Editing an antibody Fv against mouse Stard4

The target was mouse StAR-related lipid transfer protein 4 (Stard4), a soluble sterol carrier. Its site comprised a lysine-rich strand, a helix near the C terminus and neighbouring loops.

Target sequence: ASISTKLQNTLIQYHSIKEDEWRVAKKVKDVTVWRKPSEEFNGYLYKAQGVMDDVVNNVIDHIRPGPWRLDWDRLMTSLDVLEHFEENCCVMRYTTAGQLLNIISPREFVDFSYTVGYEEGLLSCGVSVEWSETRPEFVRGYNHPCGWFCVPLKDSPSQSLLTGYIQTDLRGMIPQSAVDTAMASTLANFYSDLRKGLR

Starting Fv: VH: QVQLQESGPGLVKPSQTLSLTCTVSGYSISSGYYWGWIRQHPGKGLEWIGSIYHSGSTYYNPSLKSLVTISADTSKNQFSLKLSSVTAADTAVYYCAREVDYYDSEGYMDVWGQGTTVTVSS VL: DIQMTQSPSSVSASVGDRVTITCKASQGINSYLAWYQQKPGKAPEPLIYAASYLQSGVPSRFSGSGSGTDFTLTISSLQPEDFATYYCQQYYSTPYTFGQGTKLEIK

Backbone model:
């Protein structure tokens, strides 16, 4: 309850950051990715935004923990729900594929996930939690407060605007230039892959 | 081995529609990637025209957007370019290409066709 | 649109020489840059993506470096098959744009 409220309030704060604090990191195929220095760790807070050709509920149902995520998200290689609390919150463990010729080796994350209403749409947010079990084939990463806002597009009710805030500490010994390149690309490709999955 | 082959007329009159087809072998266009058209003007560099995903999503160079249509025919494993109202400025070698669509990278062309020369002449 | 400017326009070199080709973007593109090789009468072929990562099958004498606006392709010991025109391409933003090319000629 207090973790979910604090997480939600943090994402709403990120959603209020003024446009001039952001720097564009990549802008392709109707998706814009921005970044700014993170206040949580030595790295970046990323913002991504693009229009989805589907309604809010279906878009968020494909992002939140559930049966659809592994069907479309090619970066994610596994997903296990470790604890259920309520229909809208859980602890999940997921893994990611290697990136940039395995300069970034496969990662695992253990995240608290919480989905809640936000204005005319939904917010699905998360943050990594402590989990003692580790596996040697993965580097344990850490997601600082992150999430996806999805609201109906005003002039086109069959469409929605999807805005994400991502700040991931990949841990390990990775050149910063490789991290910067991989993060913006995977965010842009998240939109491409999600669009393919919604069909 | 993935191979791309352009086909279409090499001579087009001004104001007509340029129509080209790319035939893909060794890979099903319905299995992934974006599929693109790039042209190379005489004595100049390369210009990206646009890209399509097999389900119909298209992205065009804004300088050509009102004139260009890219389409895909998955049953023939082909994708096509139509460029309307051509002028002499559209004279170029036209390439079809496979645009990388990996989870960690995108936007560069990893396989190209051999190219086809199109001349727009009155 | 992001303009990509290559230099030099052409370079003459001998087999065994070290050759450096540069590409400059009109604004920052982070590391979203690819290099292509095009031999006469043939299509471009990819060499490098993400500024510095070699495509599969590309010889290790090719290397790329740079980020932001200034990028370099280096051939450490030129071979006869390396005489070609080289293009850079940004994929930081659509539309994708290419440099005007650098022709590498035998001396």
């Amino acid at each position: 309850a207090s973790i979910s409220t604090k997480l939600q309030n943090t994402l709403i704060q990120y959603h209020s950051i003024k446009e001039d604090e952001w720097r564009v990191a990549k802008k392709v195929k109707d998706v814009t990715v921005w970044r700014k220095p993170s206040e949580e760790f030595n790295g970046y807070l990323y913002k991504a935004q693009g229009v989805m050709d589907d309604v809010v509920n279906n878009v968020i149902d494909h992002i939140r923990p559930g049966p659809w995520r592994l069907d479309w998200d090619r970066l994610m290689t596994s997903l296990d729900v470790l604890e259920h609390f309520e229909e809208n919150c859980c602890v999940m463990r997921y893994t990611t594929a290697g990136q940039l010729l395995n300069i970034i080796s496969p990662r695992e994350f253990v995240d608290f996930s919480y989905t809640v209403g936000y204005e005319e749409g939904l917010l699905s947010c998360g943050v990594s939690v402590e989990w003692s079990e580790t596996r040697p084939e993965f580097v344990r990463g850490y997601n600082h407060p992150c999430g996806w806002f999805c609201v109906p597009l005003k002039d086109s009710p069959s469409q929605s605007l999807l805005t994400g805030y991502i700040q991931t500490d990949l841990r390990g010994m990775i050149p910063q230039s490789a991290v910067d390149t991989a993060m913006a690309s995977t965010l842009a490709n998240f939109y491409s892959d999600l669009r393919k999955g919604l069909r | 081995q993935v191979q791309l082959q352009e086909s279409g007329p090499g001579l087009v009159k001004p104001s007509q529609t340029l129509s080209l087809t790319c035939t893909v072998s060794g890979y099903s266009i319905s299995s992934g990637y974006y599929w693109g058209w790039i042209r190379q003007h005489p004595g100049k560099g390369l210009e990206w025209i646009g890209s399509i995903y097999h389900s119909g999503s298209t992205y065009y160079n804004p300088s050509l957007k009102s004139l260009v249509t890219i389409s895909a025919d998955t049953s023939k494993n082909q994708f096509s370019l139509k460029l309307s109202s051509v002028t002499a400025a559209d004279t170029a070698v036209y390439y079809c290409a496979r645009e990388v669509d990996y989870y960690d990278s995108e936007g560069y062309m990893d396989v190209w066709g051999q190219g086809t020369t199109v001349t727009v002449s009155s | 649109d992001i303009q990509m400017t290559q230099s030099p326009s052409s370079v003459s070199a001998s087999v065994g020489d070290r050759v450096t080709i540069t590409c400059k973007a009109s604004q920052g593109i982070n590391s979203y840059l690819a290099w292509y090789q095009q031999k006469p009468g043939k299509a471009p072929e990819p060499l490098i993506y993400a500024a510095s990562y070699l495509q599969s099958g590309v010889p290790s004498r090719f290397s790329g470096s740079g980020s932001g606006t200034d990028f370099t392709l280096t051939i450490s010991s030129l071979q006869p098959e390396d005489f070609a025109t080289y293009y850079c391409q940004q994929y930081y933003s659509t539309p994708y744009t290419f440099g005007q090319g650098t022709k590498l000629e035998i001396k």

HC and LC mark the binder's heavy and light chains, each numbered sequentially, and residues without either label belong to Stard4. All structures and binding effects here were computed and would need confirming by experiment.

Initially, HC Glu99 and HC Glu106 formed salt bridges with Lys29, HC Asp101 bridged Arg74 and Lys196, and the third LC loop paired with the backbone of Lys27. Each variant was built on the best design so far, called the parent sequence, and compared with it.

When HC Tyr34 to Phe was made with LC Tyr91 to Ala, predicted binding went down. Without its hydroxyl, HC Phe34 still lay against Lys29 but left Lys196, while LC Ala91 kept the backbone hydrogen bond to Lys26. Looser packing may have mattered, though the edits could not be separated.

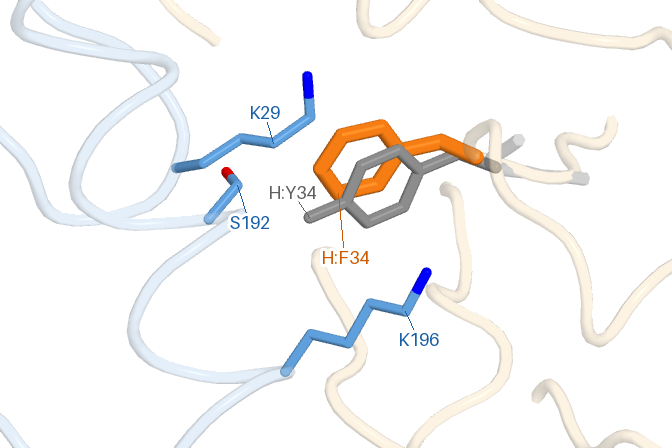
HC Tyr34 to Phe, with the old side chain gray, the new one orange, and target Lys29, Ser192 and Lys196 blue. Only one of the repeated predictions is pictured each time, with dashes for its possible hydrogen bonds; the text goes by what most predictions agree on, which may be fewer bonds.

All told, the variant combining HC Gly32 to Asp, LC Tyr91 to Ser and LC Tyr96 to Phe was predicted to bind more weakly. HC Asp32 added a salt bridge to Arg74, and LC Ser91 kept the backbone bond to Lys26. LC Phe96, however, lacked the hydroxyl that had bonded to Lys29, a loss that possibly outweighed the new charge pair.

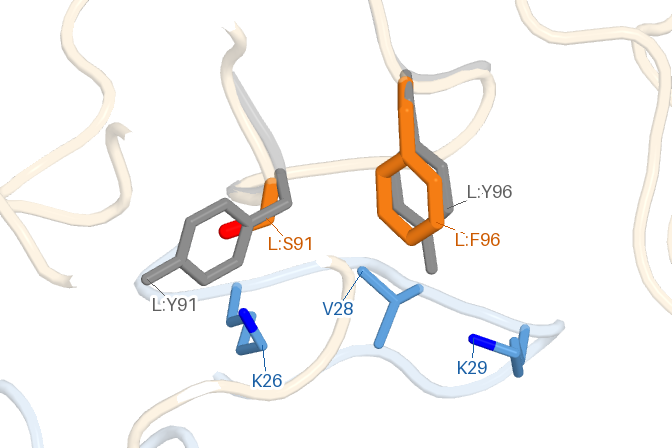
LC Tyr91 to Ser and LC Tyr96 to Phe, beside target Lys26, Val28 and Lys29.

For LC Ser31 to Tyr, LC Tyr53 to Leu and LC Tyr91 to Ser, computed affinity declined steeply. LC Tyr31 turned a glancing contact into packing against Ser177 and Thr181, while LC Leu53 lost the tyrosine's hold on the hydrophobic Leu100, Leu101 and Ile103. This exchange did not readily explain so large a fall.

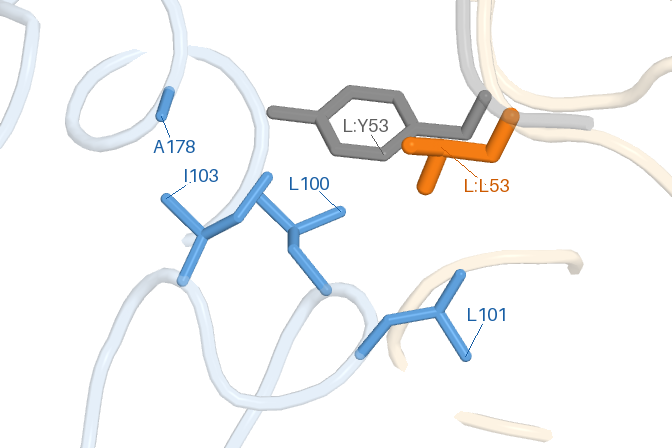
LC Tyr53 to Leu, with target Leu100, Leu101, Ile103 and Ala178.

Making HC Asp101 to Glu with LC Tyr91 to Ser sent predicted binding far down. The glutamate kept the salt bridges to Arg74 and Lys196, but HC Tyr103 came away from Arg74 and HC Asp104 lost its bond to the Leu100 backbone. The extra methylene may have preserved the charge pairing at the price of displacing the loop.

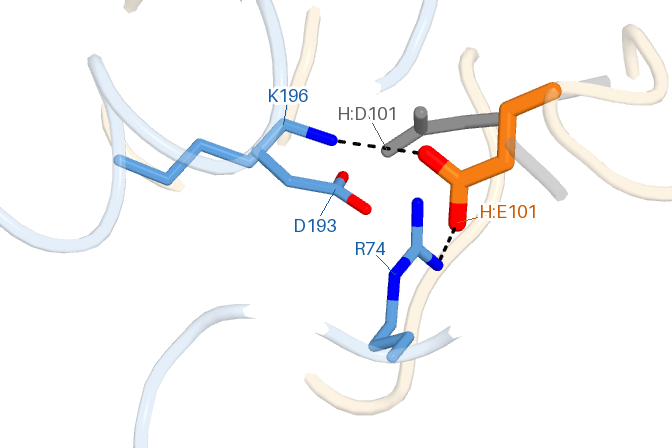
HC Asp101 to Glu, among target Arg74, Asp193 and Lys196.

Overall, the variant with HC Tyr102 to Ser and LC Tyr91 to Ser was predicted to bind more strongly, and it became the parent sequence. HC Tyr102 had only grazed Arg74 and Asn189, whereas HC Ser102 bonded to Asn189 through its backbone. LC Ser91 kept its bond to Lys26, and HC Glu106 left Lys29 for Lys26 and Ser185. Removing the bulky rings perhaps let the third HC loop settle against the helix.

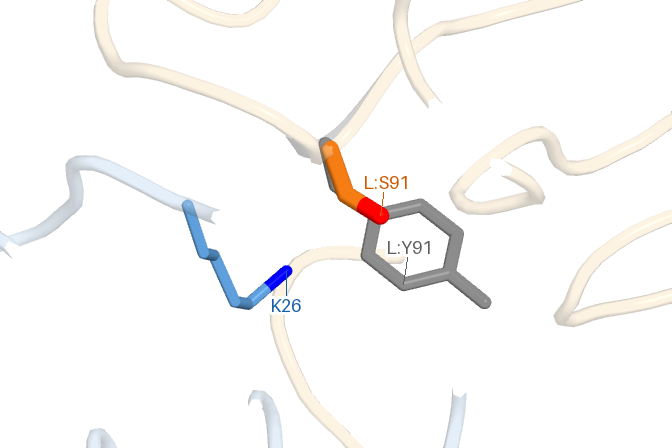
LC Tyr91 to Ser, next to target Lys26.

With HC Ser102 to Tyr, HC Tyr103 to Leu and HC Asp104 to Trp, modelled affinity fell far below that of the parent sequence. HC Tyr102 gave up the backbone bond to Asn189, and HC Leu103 lost the ring's packing on Arg74, Leu75 and Ala97. HC Trp104 rested on Gln99 and Leu100 without the aspartate's hydrogen bond. Hydrophobic bulk seemed a poor substitute for these specific contacts.

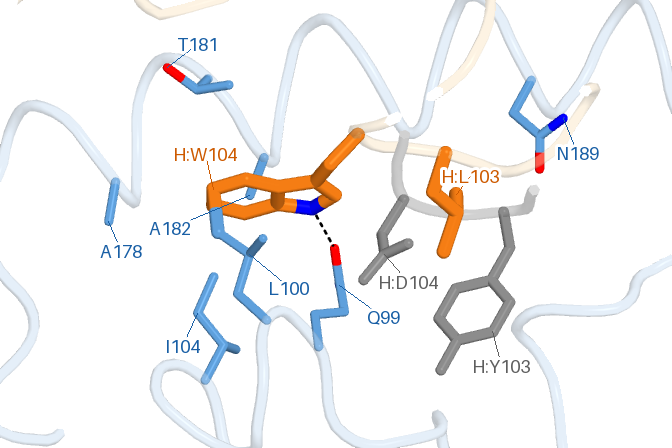
HC Tyr103 to Leu and HC Asp104 to Trp, with target residues including Gln99, Leu100 and Asn189.

When LC Tyr53 to Thr was paired with LC Tyr92 to Trp, predicted binding stayed about level, and the parent sequence was kept. LC Thr53 no longer reached Leu100 or Leu101. LC Trp92 lost the backbone pairing with Lys27 but bonded to the Ala25 backbone, and its larger ring spanned strand and helix, touching Lys26, Thr181 and Ala184. Gains and losses may have cancelled.

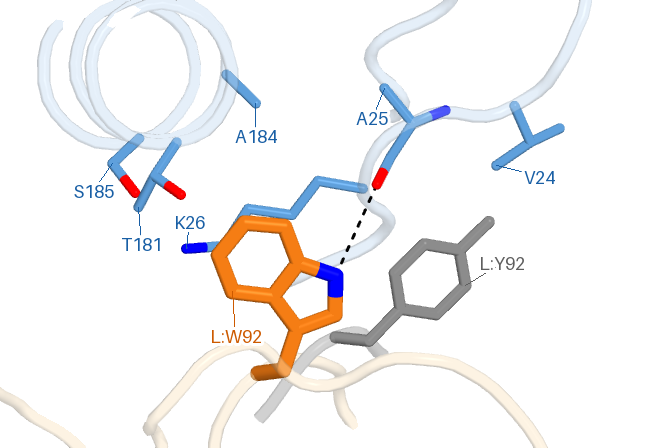
LC Tyr92 to Trp, with target Val24, Ala25, Lys26, Thr181, Ala184 and Ser185.

Taken together, HC Ser102 to Tyr and HC Glu106 to Phe gave a variant expected to bind much more weakly. The phenylalanine packed broadly across strand and helix but could not replace the glutamate's salt bridge to Lys26 or its hydrogen bonds to Ser185 and Asn189. HC positions 102 and 103 also lost their backbone bonds to Asn189, so weaker polar anchoring was a plausible cause.

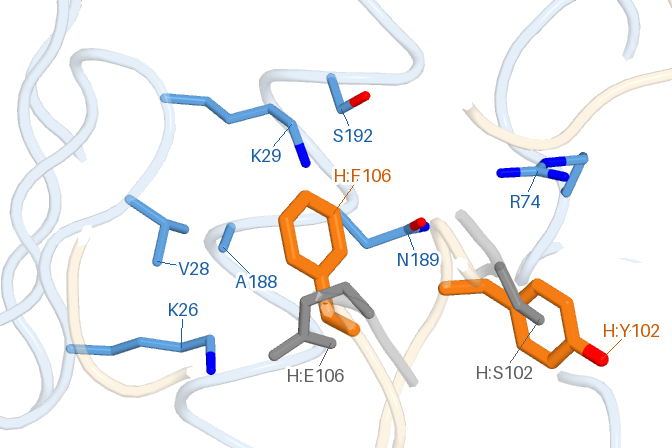
HC Glu106 to Phe and HC Ser102 to Tyr, with target residues including Lys26, Arg74 and Asn189.

For LC Tyr53 to Thr with LC Ser93 to Tyr, computed affinity declined. LC Tyr93 added packing on Lys26 to the serine's contact with Lys27, while LC Thr53 again let go of Leu100 and Leu101. Apparently LC Tyr93 was a less useful partner for the threonine than LC Trp92 had been.

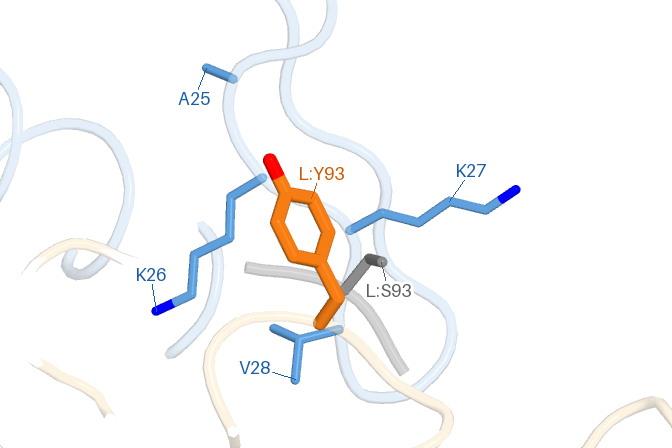
LC Ser93 to Tyr, along target Ala25, Lys26, Lys27 and Val28.

Making HC Ser57 to Asn, LC Tyr53 to Thr and LC Tyr92 to Trp raised predicted binding slightly, and all three edits were carried forward. The binder shifted on the target, with LC Trp92 again spanning strand and helix and LC Thr53 lacking any lasting contact. HC Asn57 rested against Arg195, where the serine had had no stable partner. Only the asparagine distinguished this variant from the earlier level one, so it appeared to supply the small gain.

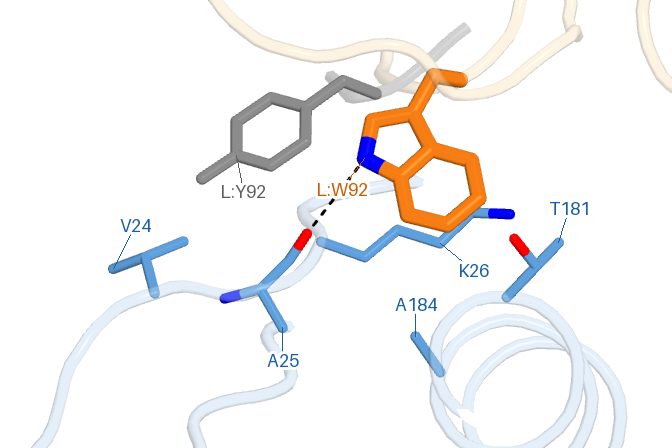
LC Tyr92 to Trp, amid target Val24, Ala25, Lys26, Thr181 and Ala184.

On balance, the variant with LC Asn30 to Tyr and LC Ala34 to Val was predicted to bind much like the parent sequence, and was set aside. LC Tyr30 traded a hydrogen bond to Thr181 for packing that extended to Asp180, perhaps an even exchange. LC position 34 had no persistent target contact with either side chain.

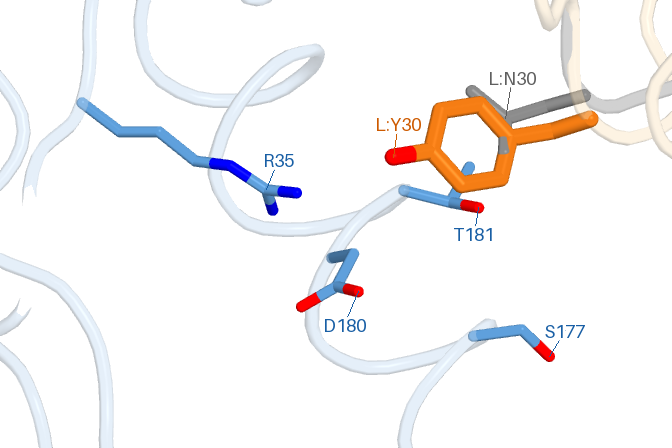
LC Asn30 to Tyr, near target Arg35, Ser177, Asp180 and Thr181.

With HC Glu106 to Tyr and LC Asn30 to Tyr, modelled affinity hardly departed from that of the parent sequence, which was retained. LC Tyr30 again covered Asp180 and Thr181. HC Tyr106 lost the salt bridge and the bond to Asn189 but still hydrogen-bonded to Lys26, suggesting that a neutral polar group could serve here.

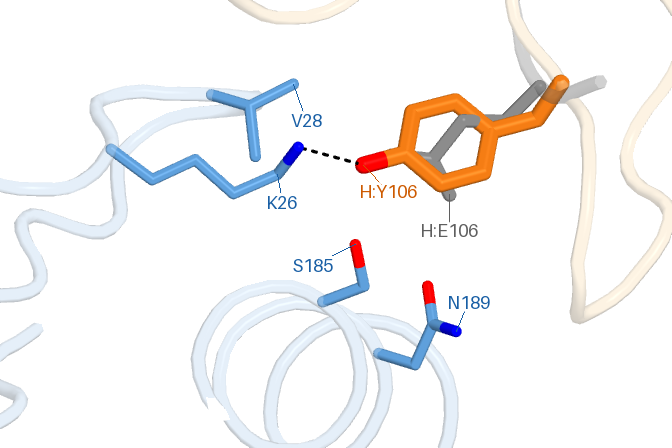
HC Glu106 to Tyr, with target Lys26, Val28, Ser185 and Asn189.

When LC Asn30 to Tyr was joined by LC Ser93 to Tyr, predicted binding went up slightly, giving a new parent sequence. Both positions exchanged hydrogen bonds for packing, LC Tyr30 on Asp180 and Thr181, and LC Tyr93 on Lys26 and Lys27. Aromatic rings can lie along the hydrocarbon stems of lysines, which may have helped, but neither edit was tested alone.

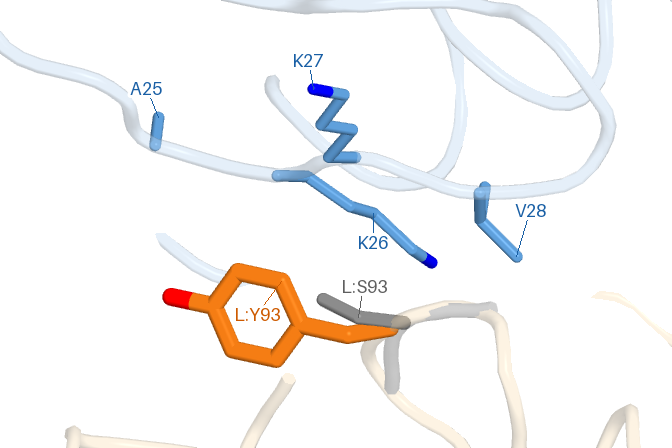
LC Ser93 to Tyr, beside target Ala25, Lys26, Lys27 and Val28.

All told, the HC Tyr59 to Glu variant was predicted to bind far more weakly. The ring had rested on Lys29 and Asp30. The glutamate bonded to their backbones but brought its negative charge close to that of Asp30. Repulsion and loss of the ring probably accounted for the cost of this single edit.

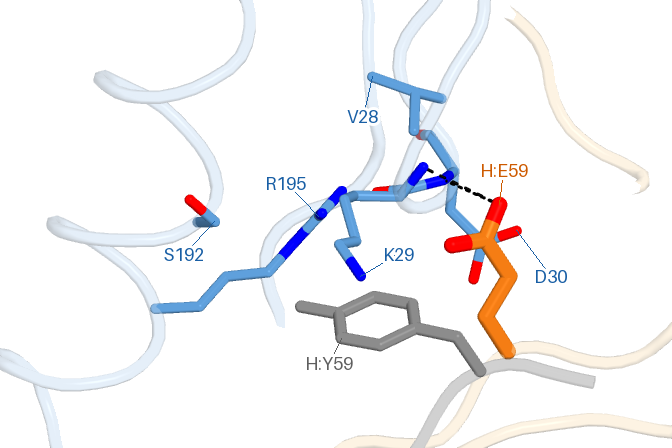
HC Tyr59 to Glu, with target Val28, Lys29, Asp30, Ser192 and Arg195.

The best design carried HC Ser57 to Asn, HC Tyr102 to Ser, LC Asn30 to Tyr, LC Tyr53 to Thr, LC Tyr91 to Ser, LC Tyr92 to Trp and LC Ser93 to Tyr. It was predicted to bind far better than the starting Fv, and its interface was modelled with confidence.

Final Fv: VH: QVQLQESGPGLVKPSQTLSLTCTVSGYSISSGYYWGWIRQHPGKGLEWIGSIYHSGNTYYNPSLKSLVTISADTSKNQFSLKLSSVTAADTAVYYCAREVDSYDSEGYMDVWGQGTTVTVSS VL: DIQMTQSPSSVSASVGDRVTITCKASQGIYSYLAWYQQKPGKAPEPLIYAASTLQSGVPSRFSGSGSGTDFTLTISSLQPEDFATYYCQQSWYTPYTFGQGTKLEIK

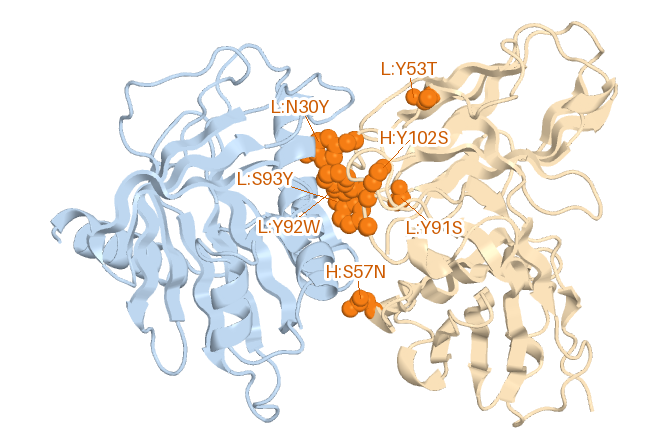
The final complex, with Stard4 pale blue, the binder pale orange and side chains that differ from the start as orange spheres.

The predictions favored a binder that met the site's basic residues with well-placed acids: HC Glu99 at Lys29, the short HC Asp101 at Arg74 and Lys196, and HC Glu106 at Lys26, where tyrosine also seemed tolerated. They favored keeping HC Tyr34, HC Tyr59 and LC Tyr96 around Lys29, HC Tyr103 between Arg74 and the helix, HC Asp104 at the Leu100 backbone, and LC Thr94 paired with the strand. Small serines at HC 102 and LC 91 did well together, and designs adding aromatic rings at LC 30, LC 92 and LC 93, with asparagine at HC 57, made modest further gains. The predictions argued against an acid beside Asp30 and, less certainly because the edits came in groups, against lengthening HC Asp101, removing tyrosine hydroxyls near Lys29, or trading the third HC loop's hydrogen bonds for hydrophobic bulk.